User: How can a small helical binder cover exposed hydrophobic side chains while also satisfying the backbone groups and charges around them? That is the problem at this site on the bacterial phosphocarrier protein HPr.

Target sequence: MQQKKAKKAKGSFKVKNEKGLHTRPSTELVKCSSTFNSRIHLYYRNYTVNAKSLLGILMLAAGRGAKIRIEAIGEDAMAAIDSILDLANNKFNIKY

Starting binder: SEEEEERERMRKIAIAKFEELVEEHGDDVVGRQARDMLKIFYNLEDFRKFLTKVSPERIVANL

A model of the two together, with the target as the first chain:
């Protein structure tokens, strides 16, 4: 019964932004991730960072085409994954 | 030294970018985090300690 409250969800996306996860997409990602209660981590190469941390995301140094894996743990884990994947698919609302 | 000059150049670039985020975001989550980073970057001793854990080149390349 207790284990059903700690939901886990996973996903991945490829960075579409020409300049990668630079400052502007990274701020959009932080804003999105921070609306959820789940703990959210991003994985790229050998790095793991908190998706709610601007510094963490910038430290990924993820360029265009980078494949980022996401893990969310919490009551809203699936919603968090779905929202982040949707945001990434729309280039974090950045047209360039 | 050339290494120290390069670190100072990168520090100033990072400060400028985080100051832009503070201006743009005010008190939202991004602005608050940018202010926290600026506290570290403004203090040279704290900045040196930060560099033992993180390369400023890696941060600056994505700003």
């Amino acid at each position: 019964m207790q284990q059903k409250k700690a939901k886990k969800a996973k996903g991945s996306f490829k960075v579409k932004n020409e300049k990668g996860l630079h400052t502007r997409p990274s701020t959009e990602l932080v804003k999105c991730s921070s609306t959820f209660n789940s703990r959210i981590h991003l994985y790229y190469r050998n790095y793991t960072v908190n998706a709610k941390s601007l510094l963490g995301i910038l430290m990924l140094a993820a360029g265009r085409g980078a494949k980022i894996r996401i893990e969310a743990i919490g009551e809203d884990a699936m919603a968090a994954i779905d929202s982040i994947l949707d945001l990434a698919n729309n280039k974090f609302n950045i047209k360039y | 030294s050339e290494e120290e000059e390069e670190r100072e150049r990168m520090r100033k670039i990072a400060i400028a970018k985080f100051e832009e985020l503070v201006e743009e975001h005010g008190d939202d989550v991004v602005g608050r985090q940018a202010r926290d980073m600026l506290k570290i970057f403004y203090n040279l001793e704290d900045f040196r300690k930060f560099l033992t854990k993180v390369s400023p080149e890696r941060i600056v390349a994505n700003l």

Model: All the structures and binding effects discussed here are computed, and none is measured. In the starting model, binder Leu21, Val29 and Val30 lie along the target helix running from Thr23 to Ser34. Binder Met37, Phe50 and Val54 cover target Leu55 and Met59, while binder Gln33 and Asn62 hydrogen-bond to the target's backbone.

User: The first step is I59L, in the binder's fourth helix. What does it do?

Model: Ile59 has no lasting contact with HPr. The variant is predicted to bind more tightly and becomes the baseline, the design that later substitutions build on. Leu59 grazes target Leu55 and Met59, and binder Arg58 gains hydrogen bonds to the backbone of target Met59 and Leu60. Leucine's shape may help its neighbour settle against the target.

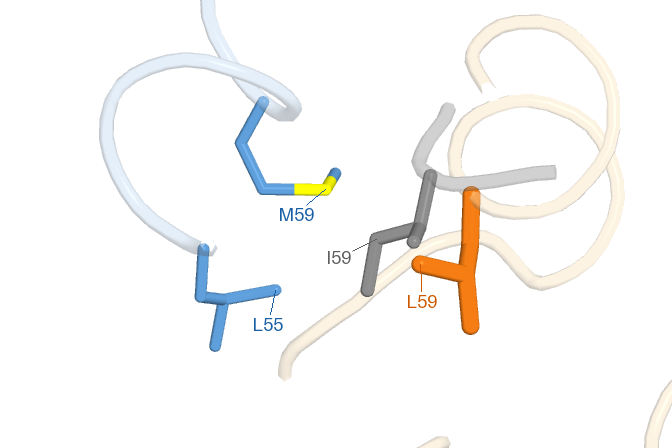
I59L beside target Leu55 and Met59, with the old side chain gray, the new one orange and target residues blue. Dashes in these pictures mark polar contacts in a single prediction; the discussion ignores those that don't recur across predictions.

User: What about L21F+V30L+L63F?

Model: Binder Leu21 rests on target Thr23 and Thr27, binder Val30 on target Thr27, Val30 and Lys31, and the backbone of binder Leu63 bonds to target Thr23. This combination is predicted to bind far worse. No reliable bound arrangement emerges. The larger side chains may crowd the interface, but their effects cannot be separated here.

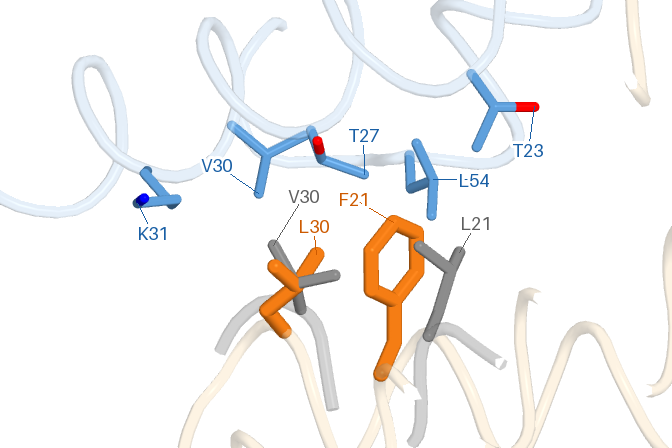
V30L and L21F with target Thr23, Thr27, Val30, Lys31 and Leu54.

User: And N62T, in the fourth helix?

Model: Asn62 shares a backbone-to-backbone hydrogen bond with target Thr23 and sits against target Leu58 and Ala61. Threonine is expected to hurt badly. It keeps the Thr23 bonding and Leu58 contact but loses Ala61, while binder Glu20 gains a salt bridge to target Arg24. Threonine branches close to the backbone, which may suit this helix end poorly.

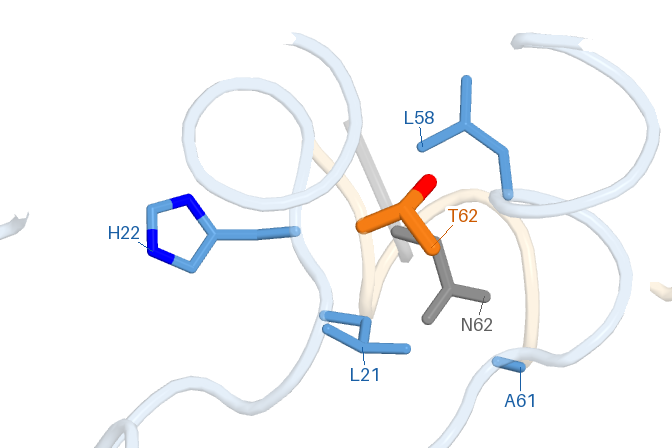
N62T among target Leu21, His22, Leu58 and Ala61.

User: How does L63F fare alone?

Model: Leu63, the binder's terminal residue, bonds through its backbone to target Thr23. With phenylalanine, the design is predicted to bind more weakly. The ring only brushes target His22 and Thr23, and the bond disappears. Binder Phe18 gains packing and the Glu20 salt bridge appears, but binder Lys17, Val29 and Val30 lose contacts, suggesting that the ring shifts how the binder sits.

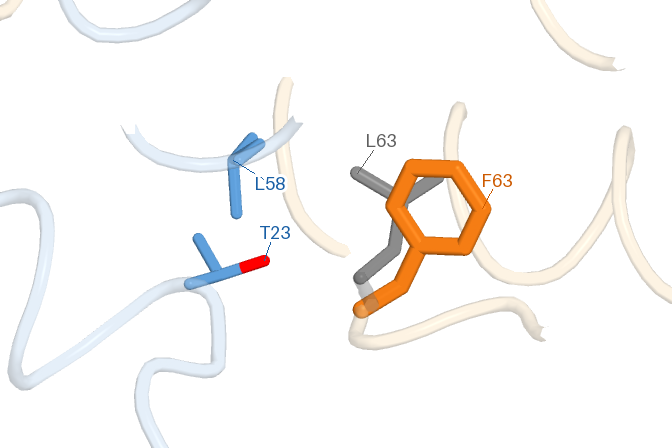
L63F near target Thr23 and Leu58.

User: What happens with M10G+I13Q+T52R?

Model: Met10 and Ile13 in the first helix and Thr52 in the third make no persistent target contact. The variant is predicted to bind much more weakly. The new residues make none either. Binder Glu20 again pairs with target Arg24, but binder Arg58 loses its bond to target Leu60. Glycine might loosen the helix, though this step does not isolate it.

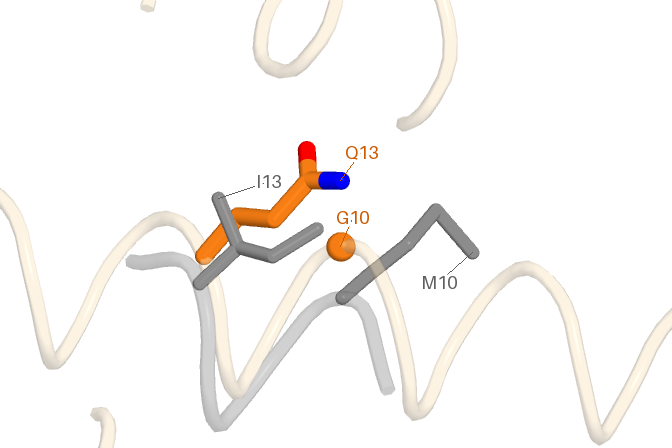
M10G and I13Q, with no target residue near enough to draw.

User: What of V30L+Q33Y+L63N?

Model: Binder Val30 nestles against target Thr27, Val30 and Lys31. Binder Gln33 bonds to the backbone of target Lys52 and Leu54, and binder Leu63 to target Thr23. These substitutions are expected to hurt greatly, and the model cannot place the binder with confidence. Tyrosine cannot reproduce glutamine's amide bonding, which is one possible cause among the three changes.

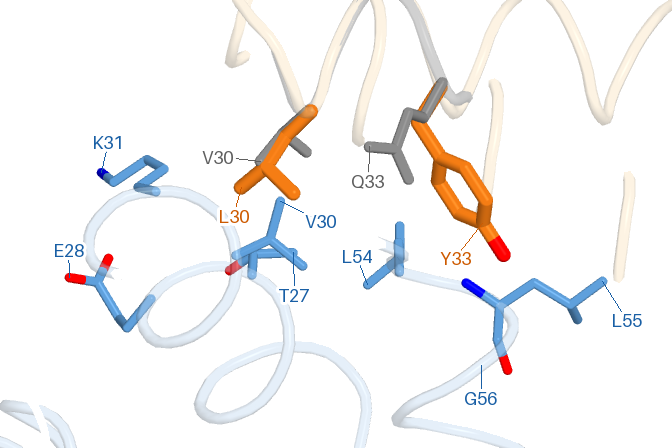
Q33Y and V30L, overlaid on the earlier design's pose, near target Thr27, Val30, Lys31, Leu54 and Leu55.

User: What does L59M do?

Model: Leu59 lightly touches target Leu55 and Met59. The methionine version is predicted to bind worse. It skims only target Met59, and although binder Asn62 adds a bond to target Thr23, binder Arg58 loses a hydrogen bond to target Tyr47 and its packing on target Met59. A more flexible chain may support Arg58 less well.

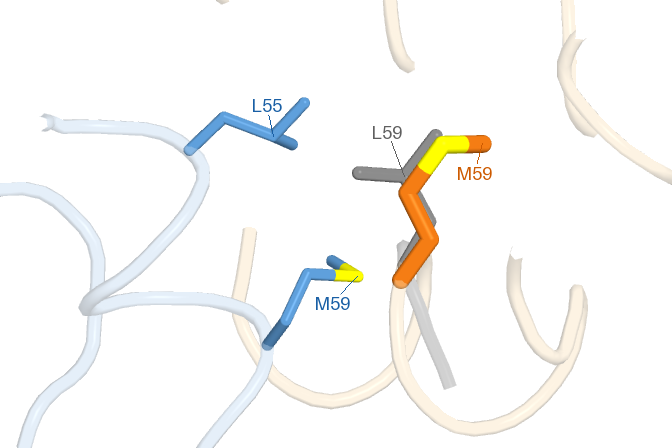
L59M beside target Leu55 and Met59.

User: And F18Q, in the first helix?

Model: Phe18 just reaches target Leu54 and Leu58. Glutamine is expected to hurt. It makes glancing contact with target Thr23 and Leu54, and binder Glu20 and Gln33 gain contacts, but binder Lys17 and Leu21 lose their packing on the target helix. The ring probably helps position the first helix despite touching HPr so little.

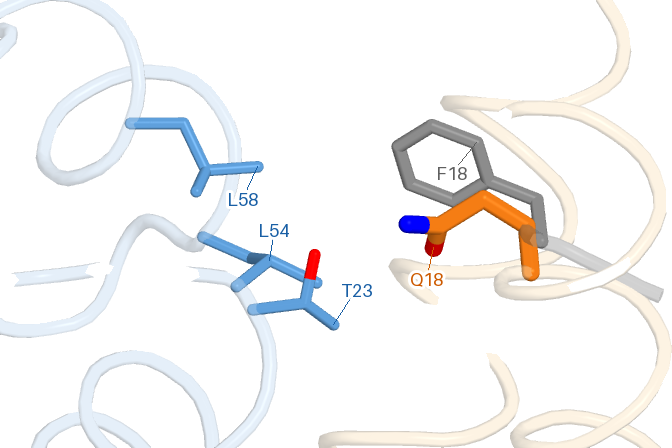
F18Q with target Thr23, Leu54 and Leu58.

User: What about V54Y, in the loop before the fourth helix?

Model: Val54 leans on target Met59. This variant is predicted to bind better, so the baseline now carries I59L+V54Y. Tyr54 covers both target Leu55 and Met59, and binder Leu59 reaches target Leu58, although binder Val30 slips off target Val30. The broad ring plausibly buries more of the hydrophobic patch than valine can.

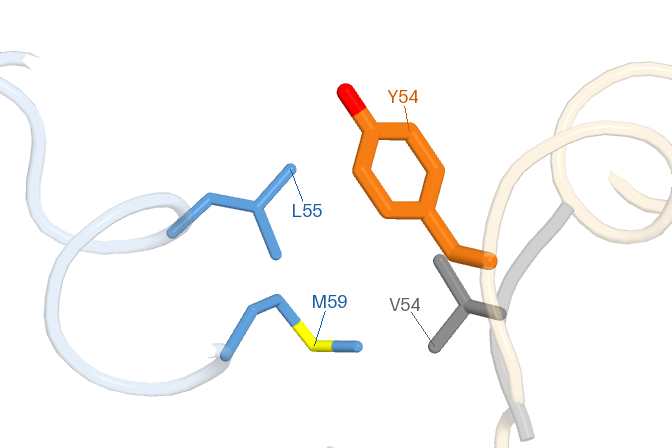
V54Y beside target Leu55 and Met59.

User: How does K39E+F41L+L51D compare?

Model: Lys39 and Phe41 in the second helix and Leu51 in the third have no regular contact with HPr. The design is predicted to bind more weakly. The replacements also stay off the target, so contacts do not explain the result.

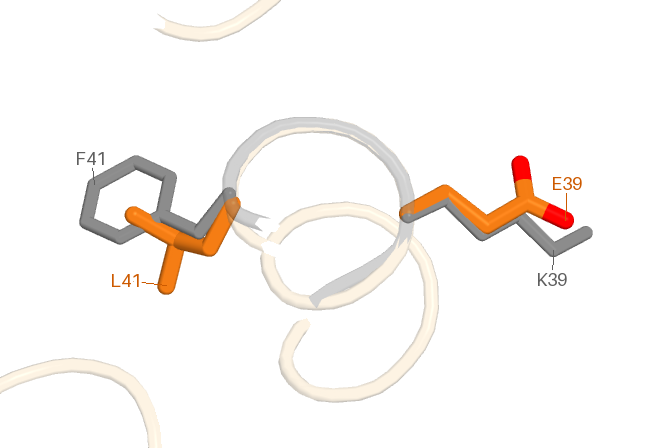
K39E and F41L, with no target residue within drawing range.

User: And E2P+D46A+P56I?

Model: Glu2, Asp46 and Pro56, in the first, third and fourth helices, have no regular contact with HPr either. Together the substitutions are expected to help, and all three join the baseline. None engages the target, but binder Val30 regains target Val30 and binder Leu63 settles on target Leu58. A subtle change in the fold may be responsible, with no single substitution identifiable as the cause.

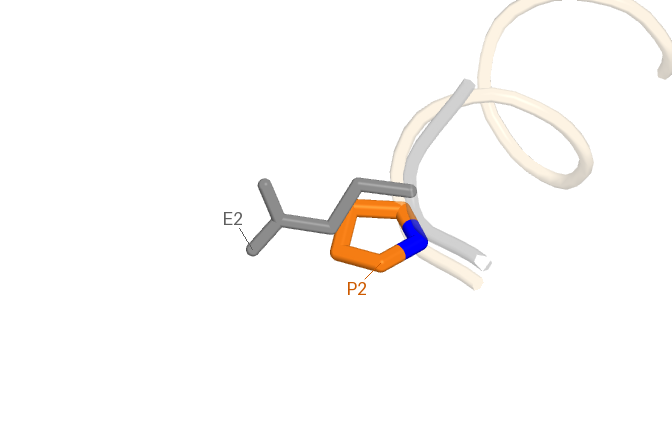
E2P, with no target residue close enough to show.

User: What comes of V29W+Q33L+R58W?

Model: Binder Val29 touches target Val30, Lys31 and Ser34, and binder Gln33 bonds to the backbone of target Lys52 and Leu54. Binder Arg58 lies against target Tyr47, Met59 and Ala61, bonding to Tyr47 and the backbone of Met59 and Leu60. The variant is predicted to bind far more weakly, with no dependable docking. Lost hydrogen bonds and added bulk could both contribute.

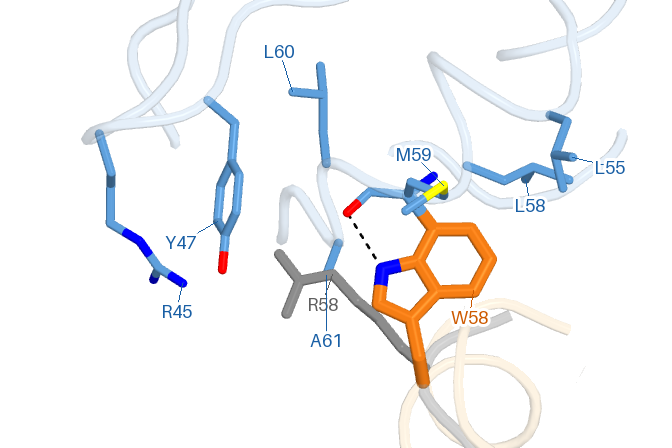
R58W with target residues including Tyr47, Met59, Leu60 and Ala61.

User: What does Y54H change?

Model: Tyr54 spans target Leu55 and Met59. The histidine version is predicted to bind about as well, and the baseline keeps tyrosine. His54 touches the same pair more lightly, suggesting that a smaller ring can suffice.

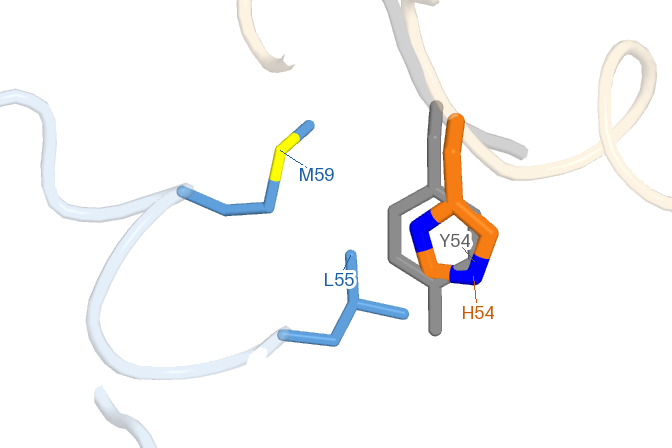
Y54H next to target Leu55 and Met59.

User: How about L21E+M37G+R58Y?

Model: Binder Leu21 covers target Thr23 and Thr27, Met37 meets target Leu55, and Arg58 holds target Tyr47 and the stretch from Met59 to Ala61. This set is expected to hurt severely. Glu21 keeps Thr23 and forms a salt bridge with target Arg24, but Gly37 scarcely reaches Leu55, and Tyr58 only grazes target Leu58 and Met59. Binder Asn62 gains a bond, while binder Val30, Tyr54 and Leu63 lose packing. The new polar contacts apparently cannot repay these combined losses.

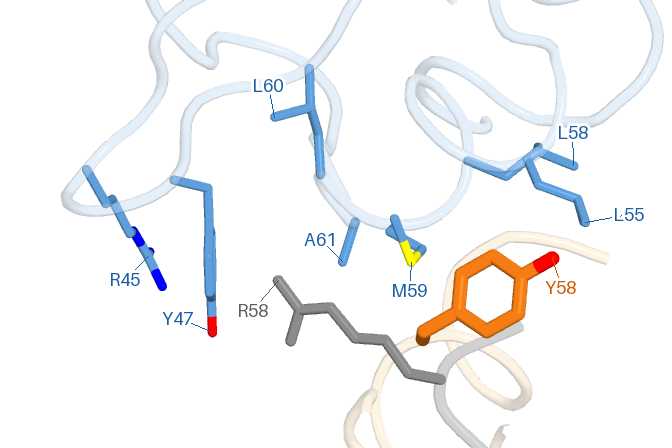
R58Y with target residues including Tyr47, Leu58, Met59 and Leu60.

User: And V29L, in the second helix?

Model: Val29 fits against target Val30, Lys31 and Ser34. With leucine, the design is predicted to bind worse. Leu29 retains only target Val30, and binder Leu63 loses target Leu58. Compact valine seems to match this surface more closely.

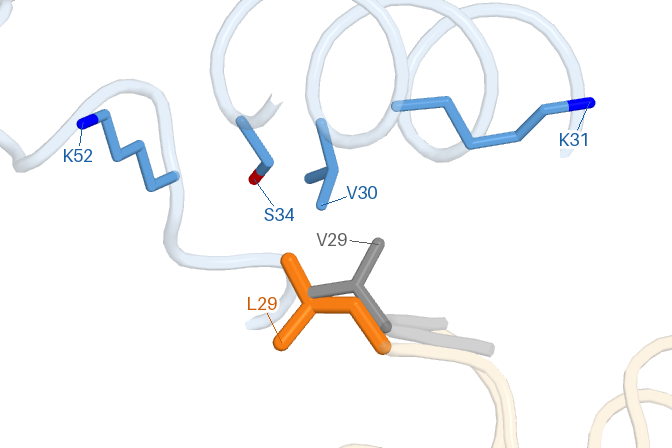
V29L near target Val30, Lys31, Ser34 and Lys52.

User: What does the charge reversal E45K do?

Model: Glu45, in the third helix, has no stable partner on HPr. The substitution is expected to neither help nor hurt, and the baseline stays. Lys45 finds no partner either, so charge here probably matters little.

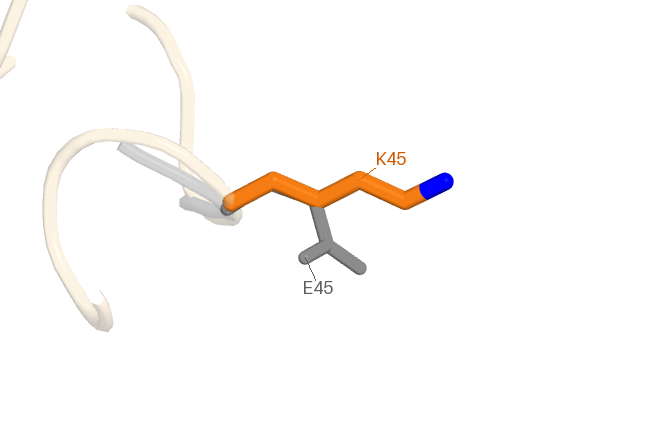
E45K, with no target residue near enough to appear.

User: What about L59I on this baseline?

Model: Leu59 now sits against target Leu58 and Met59. With isoleucine restored, the design is predicted to bind more weakly, so leucine stays. Ile59 contacts target Leu55 and Met59 but misses Leu58. Since leucine outdoes both isoleucine and methionine, shape appears to count beyond hydrophobicity.

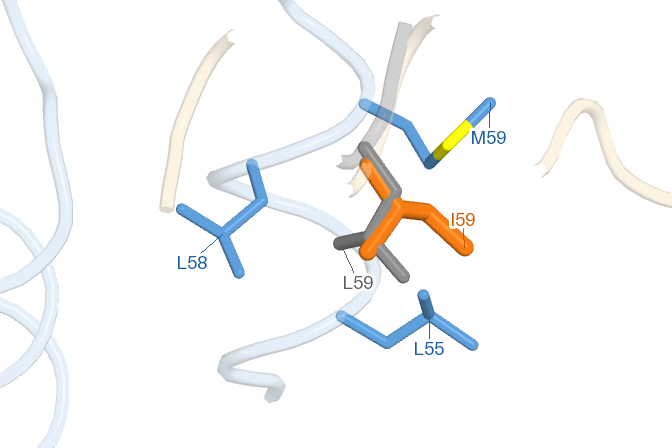
L59I with target Leu55, Leu58 and Met59.

User: Which design comes out best, and what does this target want?

Model: The best carries E2P+D46A+V54Y+P56I+I59L. It is predicted to bind far more tightly than the start, with a confidently modelled interface.

Its sequence: SPEEEERERMRKIAIAKFEELVEEHGDDVVGRQARDMLKIFYNLEAFRKFLTKYSIERLVANL

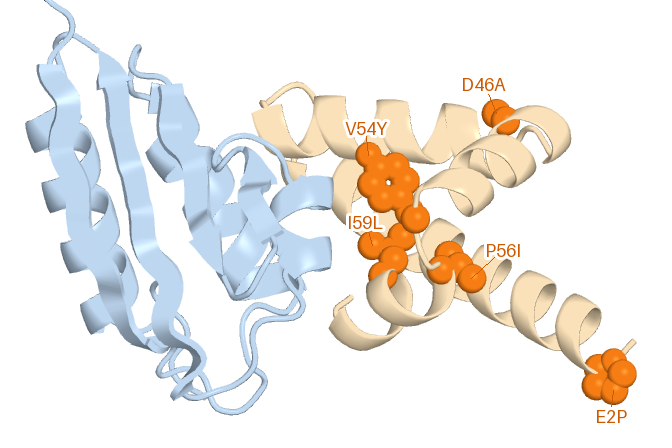
The final complex, with the target pale blue, the binder pale orange and side chains that differ from the start as orange spheres.

The predictions favor closely fitted hydrophobic side chains on two surfaces. Binder Leu21, Val29 and Val30 meet the target helix from Thr23 to Ser34, apparently supported by binder Phe18. Binder Met37, Phe50, a ring at 54, and leucines at 59 and 63 cover target Leu55, Leu58 and Met59.

They also favor keeping the hydrogen bonds around that packing: binder Gln33 to the backbone of target Lys52 and Leu54, binder Arg58 to target Tyr47 and the nearby backbone, and the backbone of binder Asn62 and Leu63 to target Thr23. Binder positions 21, 30, 33, 37 and 58 change only in combinations, and 50 never changes, so their individual preferences are less certain.

The predictions argue against extra bulk at binder positions 29 and 63, threonine at 62 and glutamine at 18. They also disfavor trading packing or hydrogen bonds for a salt bridge to target Arg24: the best design has such a bridge through binder Glu24, but several poorer variants gain one through Glu20 or Glu21. Even positions that never touch HPr need care, because changing them can move predicted binding in either direction.